The target was a bacterial DUF4160 domain-containing protein: MPSLLRWRGYRFFFYSADGWEPPHIHVVKDGKEAKIWLNDLNLAINLGYSAKELNEIIRKTREERDIFLEAWHDYFAN

The starting binder was a nanobody, numbered sequentially along its chain: QVQLVETGGGLVQPGGSLRLSCTASGFTNNIHEMNWVRQAPGKGLEWLSGILWGFGLTSYADSVKGRFTISRDNAKNTLYLQMNSLQPDDTAVYFCAREGEDSRWPFELEYYYWGQGTQVTVSS

Every structure and outcome here was predicted by computer, and none was measured.

The first round changed the binder's isoleucine 31 to leucine, in CDR1, and the variant scored below the starting design. Ile31 had rested against Ala71, Asp74 and Tyr75 on a target helix, whereas the leucine version could not be placed reliably. The two side chains are the same size, which suggests that shape mattered here. Isoleucine stayed.

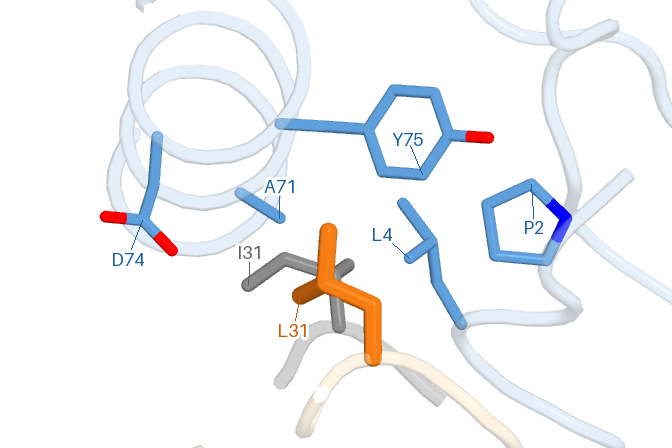
Isoleucine 31 to leucine, with the old side chain in gray, the new one in orange, and target residues Pro2, Leu4, Ala71, Asp74 and Tyr75 in blue. These views use one predicted model apiece and draw its polar contacts as dashes; a bond that most other predictions lack is treated as absent in the text.

Round two changed glutamate 33 to methionine, also in CDR1, and predicted affinity increased. The glutamate had formed a salt bridge with the target's Arg6. Methionine gave that up and lay along the target's Ser3, Leu4 and Leu5, where covering a nonpolar stretch of strand was apparently worth more than the charge pair. This became the best design so far.

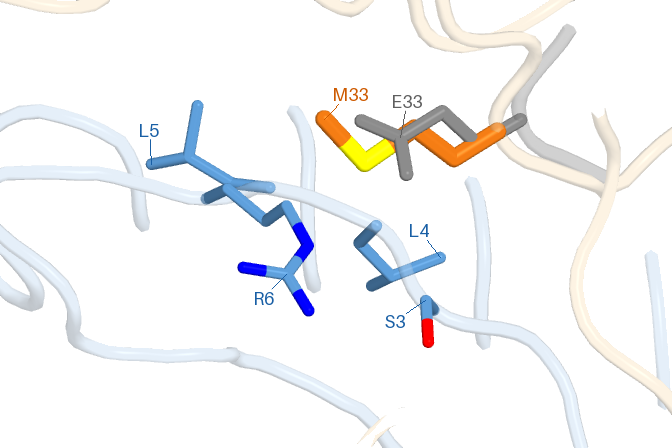
Glutamate 33 to methionine, beside the target's Ser3, Leu4, Leu5 and Arg6.

In round three, phenylalanine 107 to tyrosine in CDR3 scored about level with the best design so far. Phe107 had touched the target's Val28, and tyrosine reached Gly31 as well. The wider contact brought no clear benefit, so the replacement was set aside.

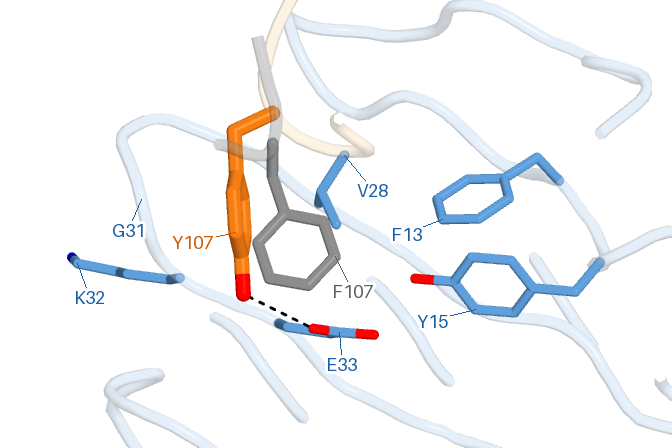
Phenylalanine 107 to tyrosine, among the target's Phe13, Tyr15, Val28, Gly31, Lys32 and Glu33.

Round four tried isoleucine 31 to valine, which came out far ahead in the prediction and was kept. Valine met the same target residues as isoleucine had: Pro2, Ala71, Asp74 and Tyr75. Elsewhere, the binder's Phe55 gained a contact with the target's Asp74. Valine keeps isoleucine's branch next to the backbone but is one carbon smaller, so it may have let the binder settle more comfortably against the helix.

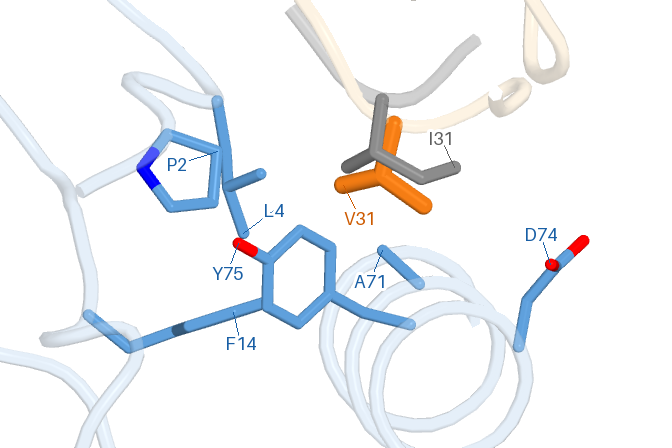
Isoleucine 31 to valine, surrounded by the target's Pro2, Leu4, Phe14, Ala71, Asp74 and Tyr75.

Tyrosine 112 to isoleucine, the CDR3 replacement in round five, left predicted affinity essentially unchanged. Neither side chain held a lasting contact with the target. The binder's Pro106 picked up a backbone hydrogen bond to the target's Arg11 and a contact with its Phe13, while binder Phe107 reached target Gly31. These additions did not translate into a gain, and Tyr112 remained.

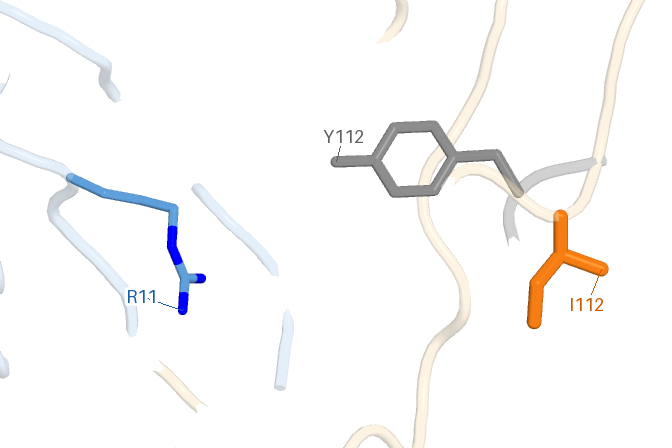
Tyrosine 112 to isoleucine, shown with the target's Arg11.

Round six paired two CDR2 replacements, leucine 52 to isoleucine and threonine 58 to glutamate, and scored far below the best design so far. Position 52 still leaned on the target's Leu4, and position 58 still only grazed its Leu5, so the contacts did not explain the drop. Altered branching or the new negative charge could have been responsible. Neither change was kept.

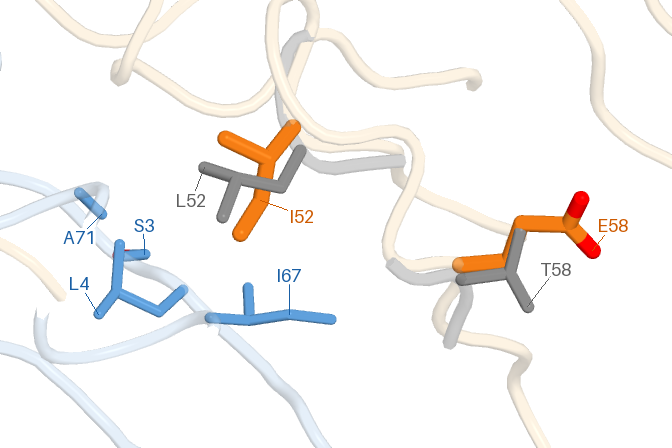
Leucine 52 to isoleucine and threonine 58 to glutamate, with the target's Ser3, Leu4, Ile67 and Ala71.

With leucine 57 to tryptophan in round seven, predicted affinity decreased sharply. This CDR2 leucine had nestled against the target's Leu5 and Ile67, where a strand meets a helix. The variant had no dependable bound position and was dropped. Tryptophan is also hydrophobic, but its double ring was probably too bulky for the space.

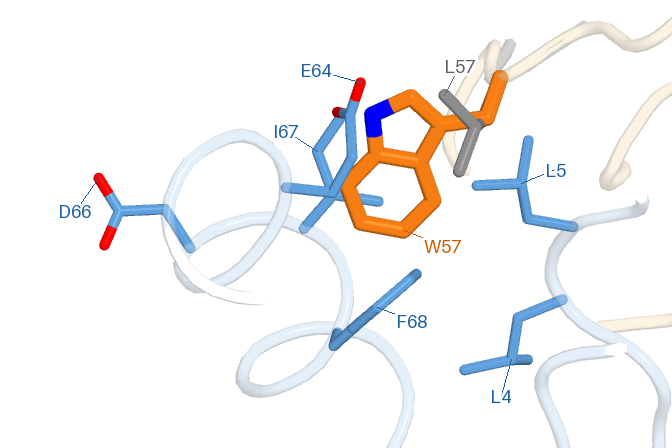
Leucine 57 to tryptophan, overlaid on the earlier design's pose near the target's Leu4, Leu5, Glu64, Asp66, Ile67 and Phe68.

Round eight combined phenylalanine 55 to arginine in CDR2 with proline 106 to methionine in CDR3, and the pair came out far behind in the prediction. Phe55 had covered Ile67, Glu70, Ala71 and Asp74 on the target helix. Arginine made a salt bridge to Glu70 and still touched Ile67, but lost Ala71 and Asp74. Pro106 had brushed the target's Met1, while methionine found no stable partner. Either the lost aromatic face or a looser CDR3 might account for the result, and both replacements were discarded.

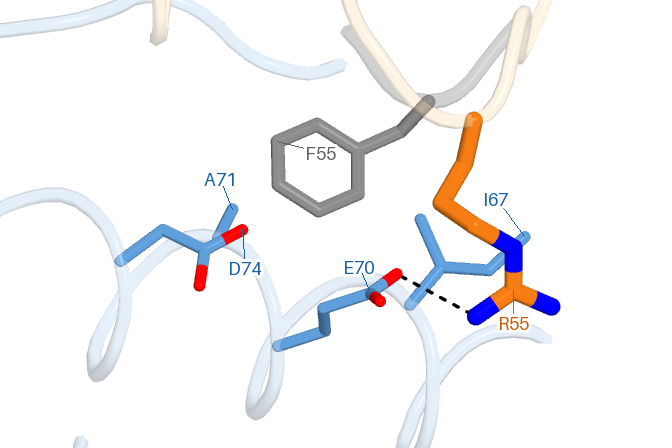
Phenylalanine 55 to arginine, against the target's Ile67, Glu70, Ala71 and Asp74.

In round nine, leucine 52 to glutamine and glutamate 99 to serine together scored far below the best design so far. Leu52 had contacted the target's Leu4, while Glu99 in CDR3 had hydrogen bonded to the target's Ser3 and formed a salt bridge with its Arg11. The variant could not be positioned with confidence and was rejected. It made a greasy contact residue polar and removed a charged one at once, so the two costs could not be separated.

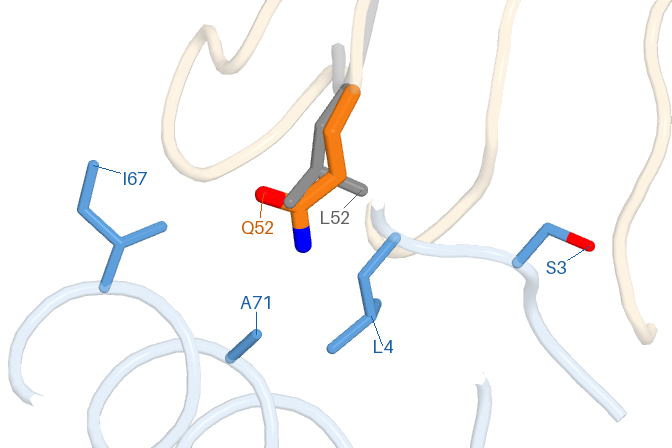
Leucine 52 to glutamine, overlaid on the earlier design's pose with the target's Ser3, Leu4, Ile67 and Ala71.

Round ten brought valine 31 to leucine and leucine 57 to valine, and a large decrease in predicted affinity followed. Val31 had fitted against the target's Pro2, Ala71, Asp74 and Tyr75, and Leu57 against its Leu5 and Ile67. No trustworthy complex emerged for the variant, which went no further. Both positions stayed hydrophobic, but the first may have been crowded or the second underfilled.

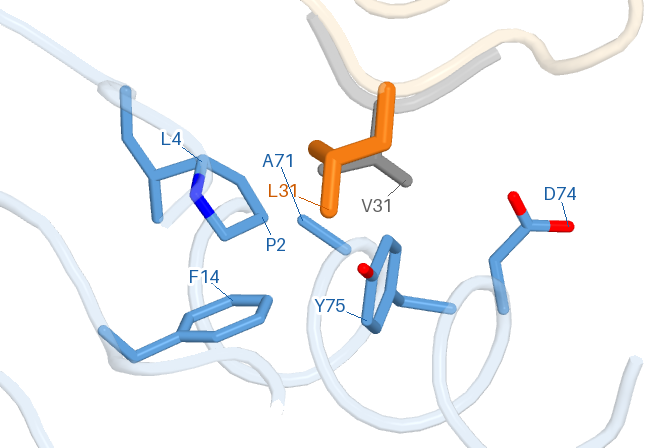
Valine 31 to leucine, with the target's Pro2, Leu4, Phe14, Ala71, Asp74 and Tyr75.

Serine 59 to glutamate in CDR2 and proline 106 to tryptophan made up round eleven, which came out far behind in the prediction. Ser59 had sat against the target's Arg6 and hydrogen bonded to its backbone, while Pro106 only skimmed the target's Met1. The variant's placement was too uncertain to read contacts from. Glutamate cannot donate a hydrogen bond as serine does, and tryptophan might have reshaped CDR3, so either could have hurt. Both were left behind.

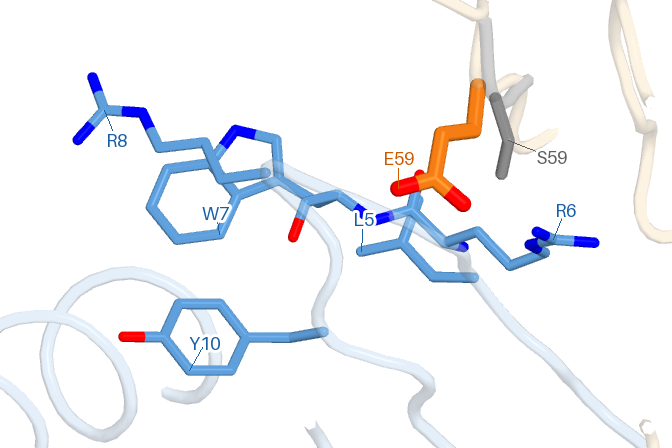
Serine 59 to glutamate, overlaid on the earlier design's pose beside the target's Leu5, Arg6, Trp7, Arg8 and Tyr10.

Round twelve changed methionine 33 to glutamine and phenylalanine 107 to tryptophan, and predicted affinity decreased. Gln33 hydrogen bonded to the target's Ser3 and still touched Leu5, but lacked methionine's contact with Leu4. The ring at 107 moved from the target's Met1 to its Val28. The binder's Glu101 and Pro106 gained contacts, while its Ser59 stopped resting on target Arg6. New polar contacts may not have repaid the lost packing, though neither replacement was tested alone. The pair was not kept.

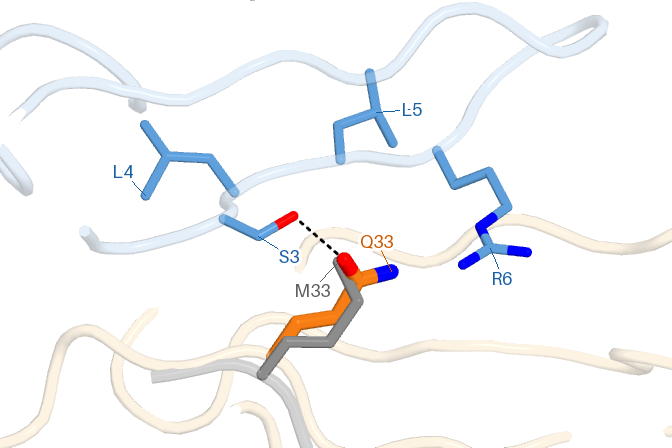
Methionine 33 to glutamine, alongside the target's Ser3, Leu4, Leu5 and Arg6.

Phenylalanine 55 to tyrosine, in round thirteen, came out roughly even in the prediction. Tyrosine preserved the ring's contacts with the target's Ile67, Glu70, Ala71 and Asp74, and added hydrogen bonds to Asp74 and the backbone of Glu70. Those bonds perhaps only compensated for ones the hydroxyl would otherwise make with water. Phe55 stayed in place.

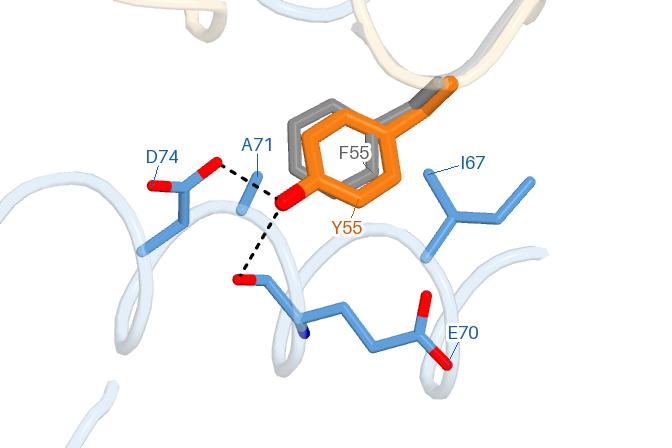
Phenylalanine 55 to tyrosine, facing the target's Ile67, Glu70, Ala71 and Asp74.

Round fourteen tested valine 31 to methionine, which scored far below the best design so far. The longer side chain kept the target's Pro2, Ala71 and Tyr75 and reached Leu4 and Phe14, but lost Asp74. Meanwhile the binder's Met33 lost its own contact with target Leu4. Methionine at 31 seemed to intrude on space that a neighbor was already using, and valine was retained.

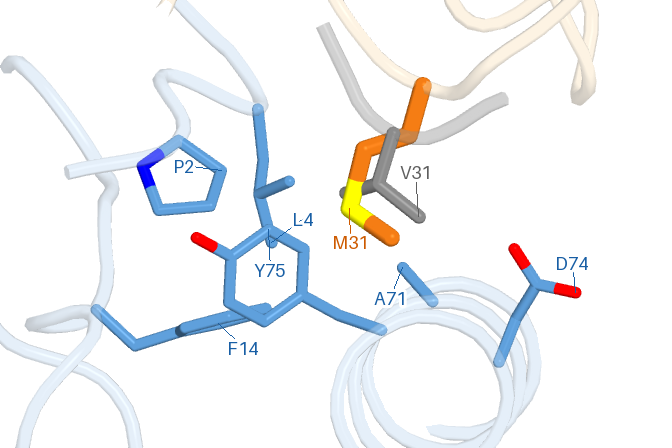
Valine 31 to methionine, among the target's Pro2, Leu4, Phe14, Ala71, Asp74 and Tyr75.

Round fifteen joined tryptophan 105 to serine with phenylalanine 107 to tyrosine, both in CDR3, and predicted affinity increased. Trp105 had made no consistent contact, whereas serine lightly touched the target's Met1 and Arg11. Phe107 had lain against target Met1, but tyrosine sat on Val28 and Gly31 and hydrogen bonded to the target's Glu33. The binder's Pro106 gained a backbone hydrogen bond to target Arg11 and a contact with Phe13, and binder Leu109 met target Arg6.

Tyrosine alone had made little difference in round three, so removing the bulky tryptophan may have helped the loop settle. That earlier test used a different parent design, however, and the credit belongs to the pair. Both replacements were carried forward.

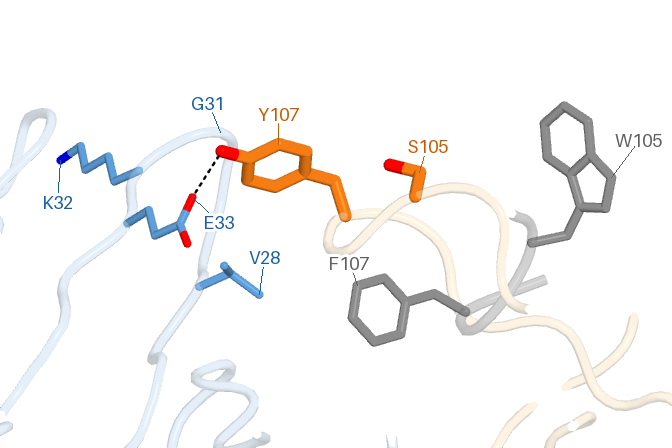
Phenylalanine 107 to tyrosine and tryptophan 105 to serine, with the old binder overlaid on the new pose near the target's Val28, Gly31, Lys32 and Glu33.

In round sixteen, methionine 33 to alanine came out far behind in the prediction. Alanine made a backbone hydrogen bond with the target's Ser3 but gave up methionine's packing along Ser3, Leu4 and Leu5. Other contacts came and went, including a new salt bridge from binder Glu99 to target Arg11. A lone methyl group probably left a gap that these shifts could not make up for, so methionine stayed.

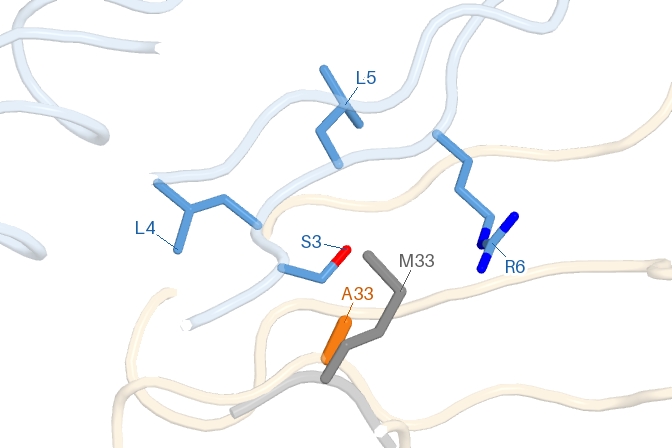
Methionine 33 to alanine, next to the target's Ser3, Leu4, Leu5 and Arg6.

Methionine 33 to leucine followed in round seventeen and scored below the best design so far. Leucine touched the target's Ser3, Leu5 and Arg6 but missed Leu4. The binder's Glu99 gained a salt bridge to target Arg6, while its Ser59, Tyr107 and Leu109 all lost some packing. Hydrophobicity alone appeared insufficient, as the branched side chain did not reproduce the reach of slender methionine. The replacement was dropped.

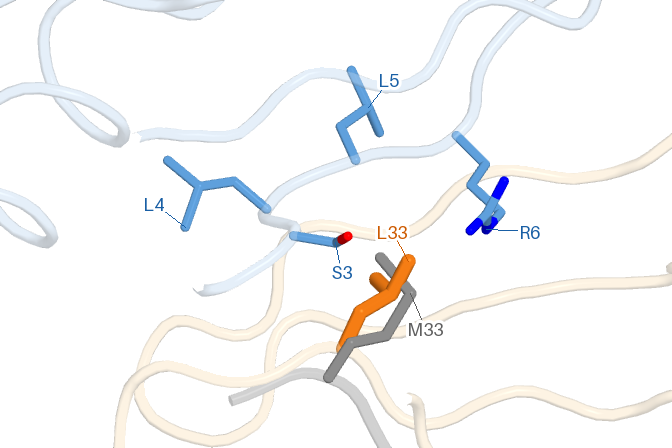
Methionine 33 to leucine, with the target's Ser3, Leu4, Leu5 and Arg6.

Round eighteen changed glutamate 99 to leucine and proline 106 to tyrosine, and predicted affinity decreased steeply. Glu99 had hydrogen bonded to the side chain and backbone of the target's Ser3, and Pro106 had engaged the target's Arg11 and Phe13. The variant yielded no convincing bound arrangement and was discarded. Leucine's side chain cannot make those hydrogen bonds, and tyrosine lacks proline's hold on loop shape, so either loss is a plausible cause.

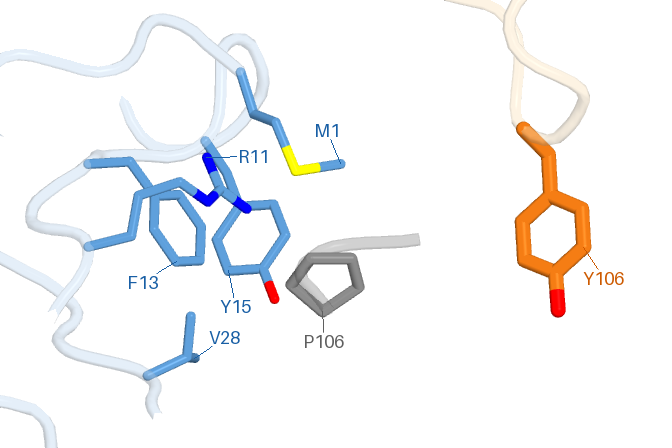
Proline 106 to tyrosine, overlaid on the earlier design's pose with the target's Met1, Arg11, Phe13, Tyr15 and Val28.

The best design overall was the one from round fifteen, which scored far above the start and had a confidently predicted interface. It carried isoleucine 31 to valine, glutamate 33 to methionine, tryptophan 105 to serine and phenylalanine 107 to tyrosine.

Its sequence was: QVQLVETGGGLVQPGGSLRLSCTASGFTNNVHMMNWVRQAPGKGLEWLSGILWGFGLTSYADSVKGRFTISRDNAKNTLYLQMNSLQPDDTAVYFCAREGEDSRSPYELEYYYWGQGTQVTVSS

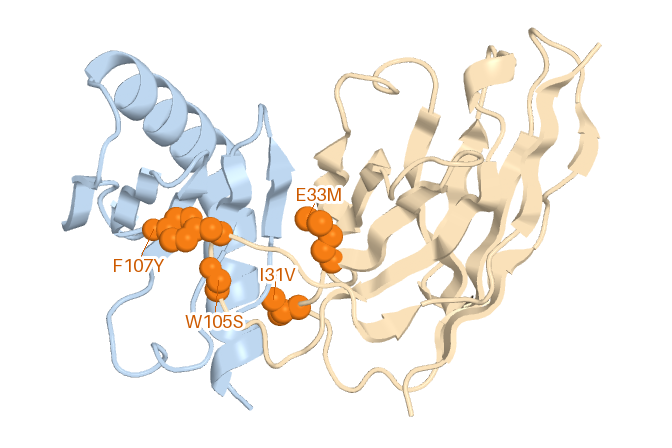
The whole final complex, with the target in pale blue, the binder in pale orange, and the side chains that differ from the start as orange spheres.

Against this target, the predictions favored closely fitted hydrophobic side chains in CDR1 and CDR2. Binder position 31 did best with small, branched valine between the target's Pro2 and its helix, ahead of isoleucine, leucine and methionine. Position 33 did best with methionine, the only residue tried there that reached the target's Leu4. An aromatic ring suited position 55, where phenylalanine and tyrosine served about equally against the helix. Leucines at 52 and 57 covered the target's Leu4, Leu5 and Ile67, and framework Trp47 rested on its Arg6.

Around that core, the favored design held hydrogen bonds from binder Ser59 and Tyr111 to target Arg6, and from binder Glu99 to target Ser3. In CDR3, serine at 105 and tyrosine at 107 were favored together, with Pro106 against the target's Arg11 and Phe13, and Leu109 against its Arg6 and Arg11.

The predictions argued most directly against extra bulk at 31 or 57 and a shorter side chain at 33. Variants that replaced Leu52, Thr58, Ser59, Glu99 or Pro106, or put arginine at 55, also fell far behind, although those changes were only tested in pairs. Added hydrogen bonds and salt bridges were no guarantee of higher predicted affinity, especially when nonpolar packing was lost along the way.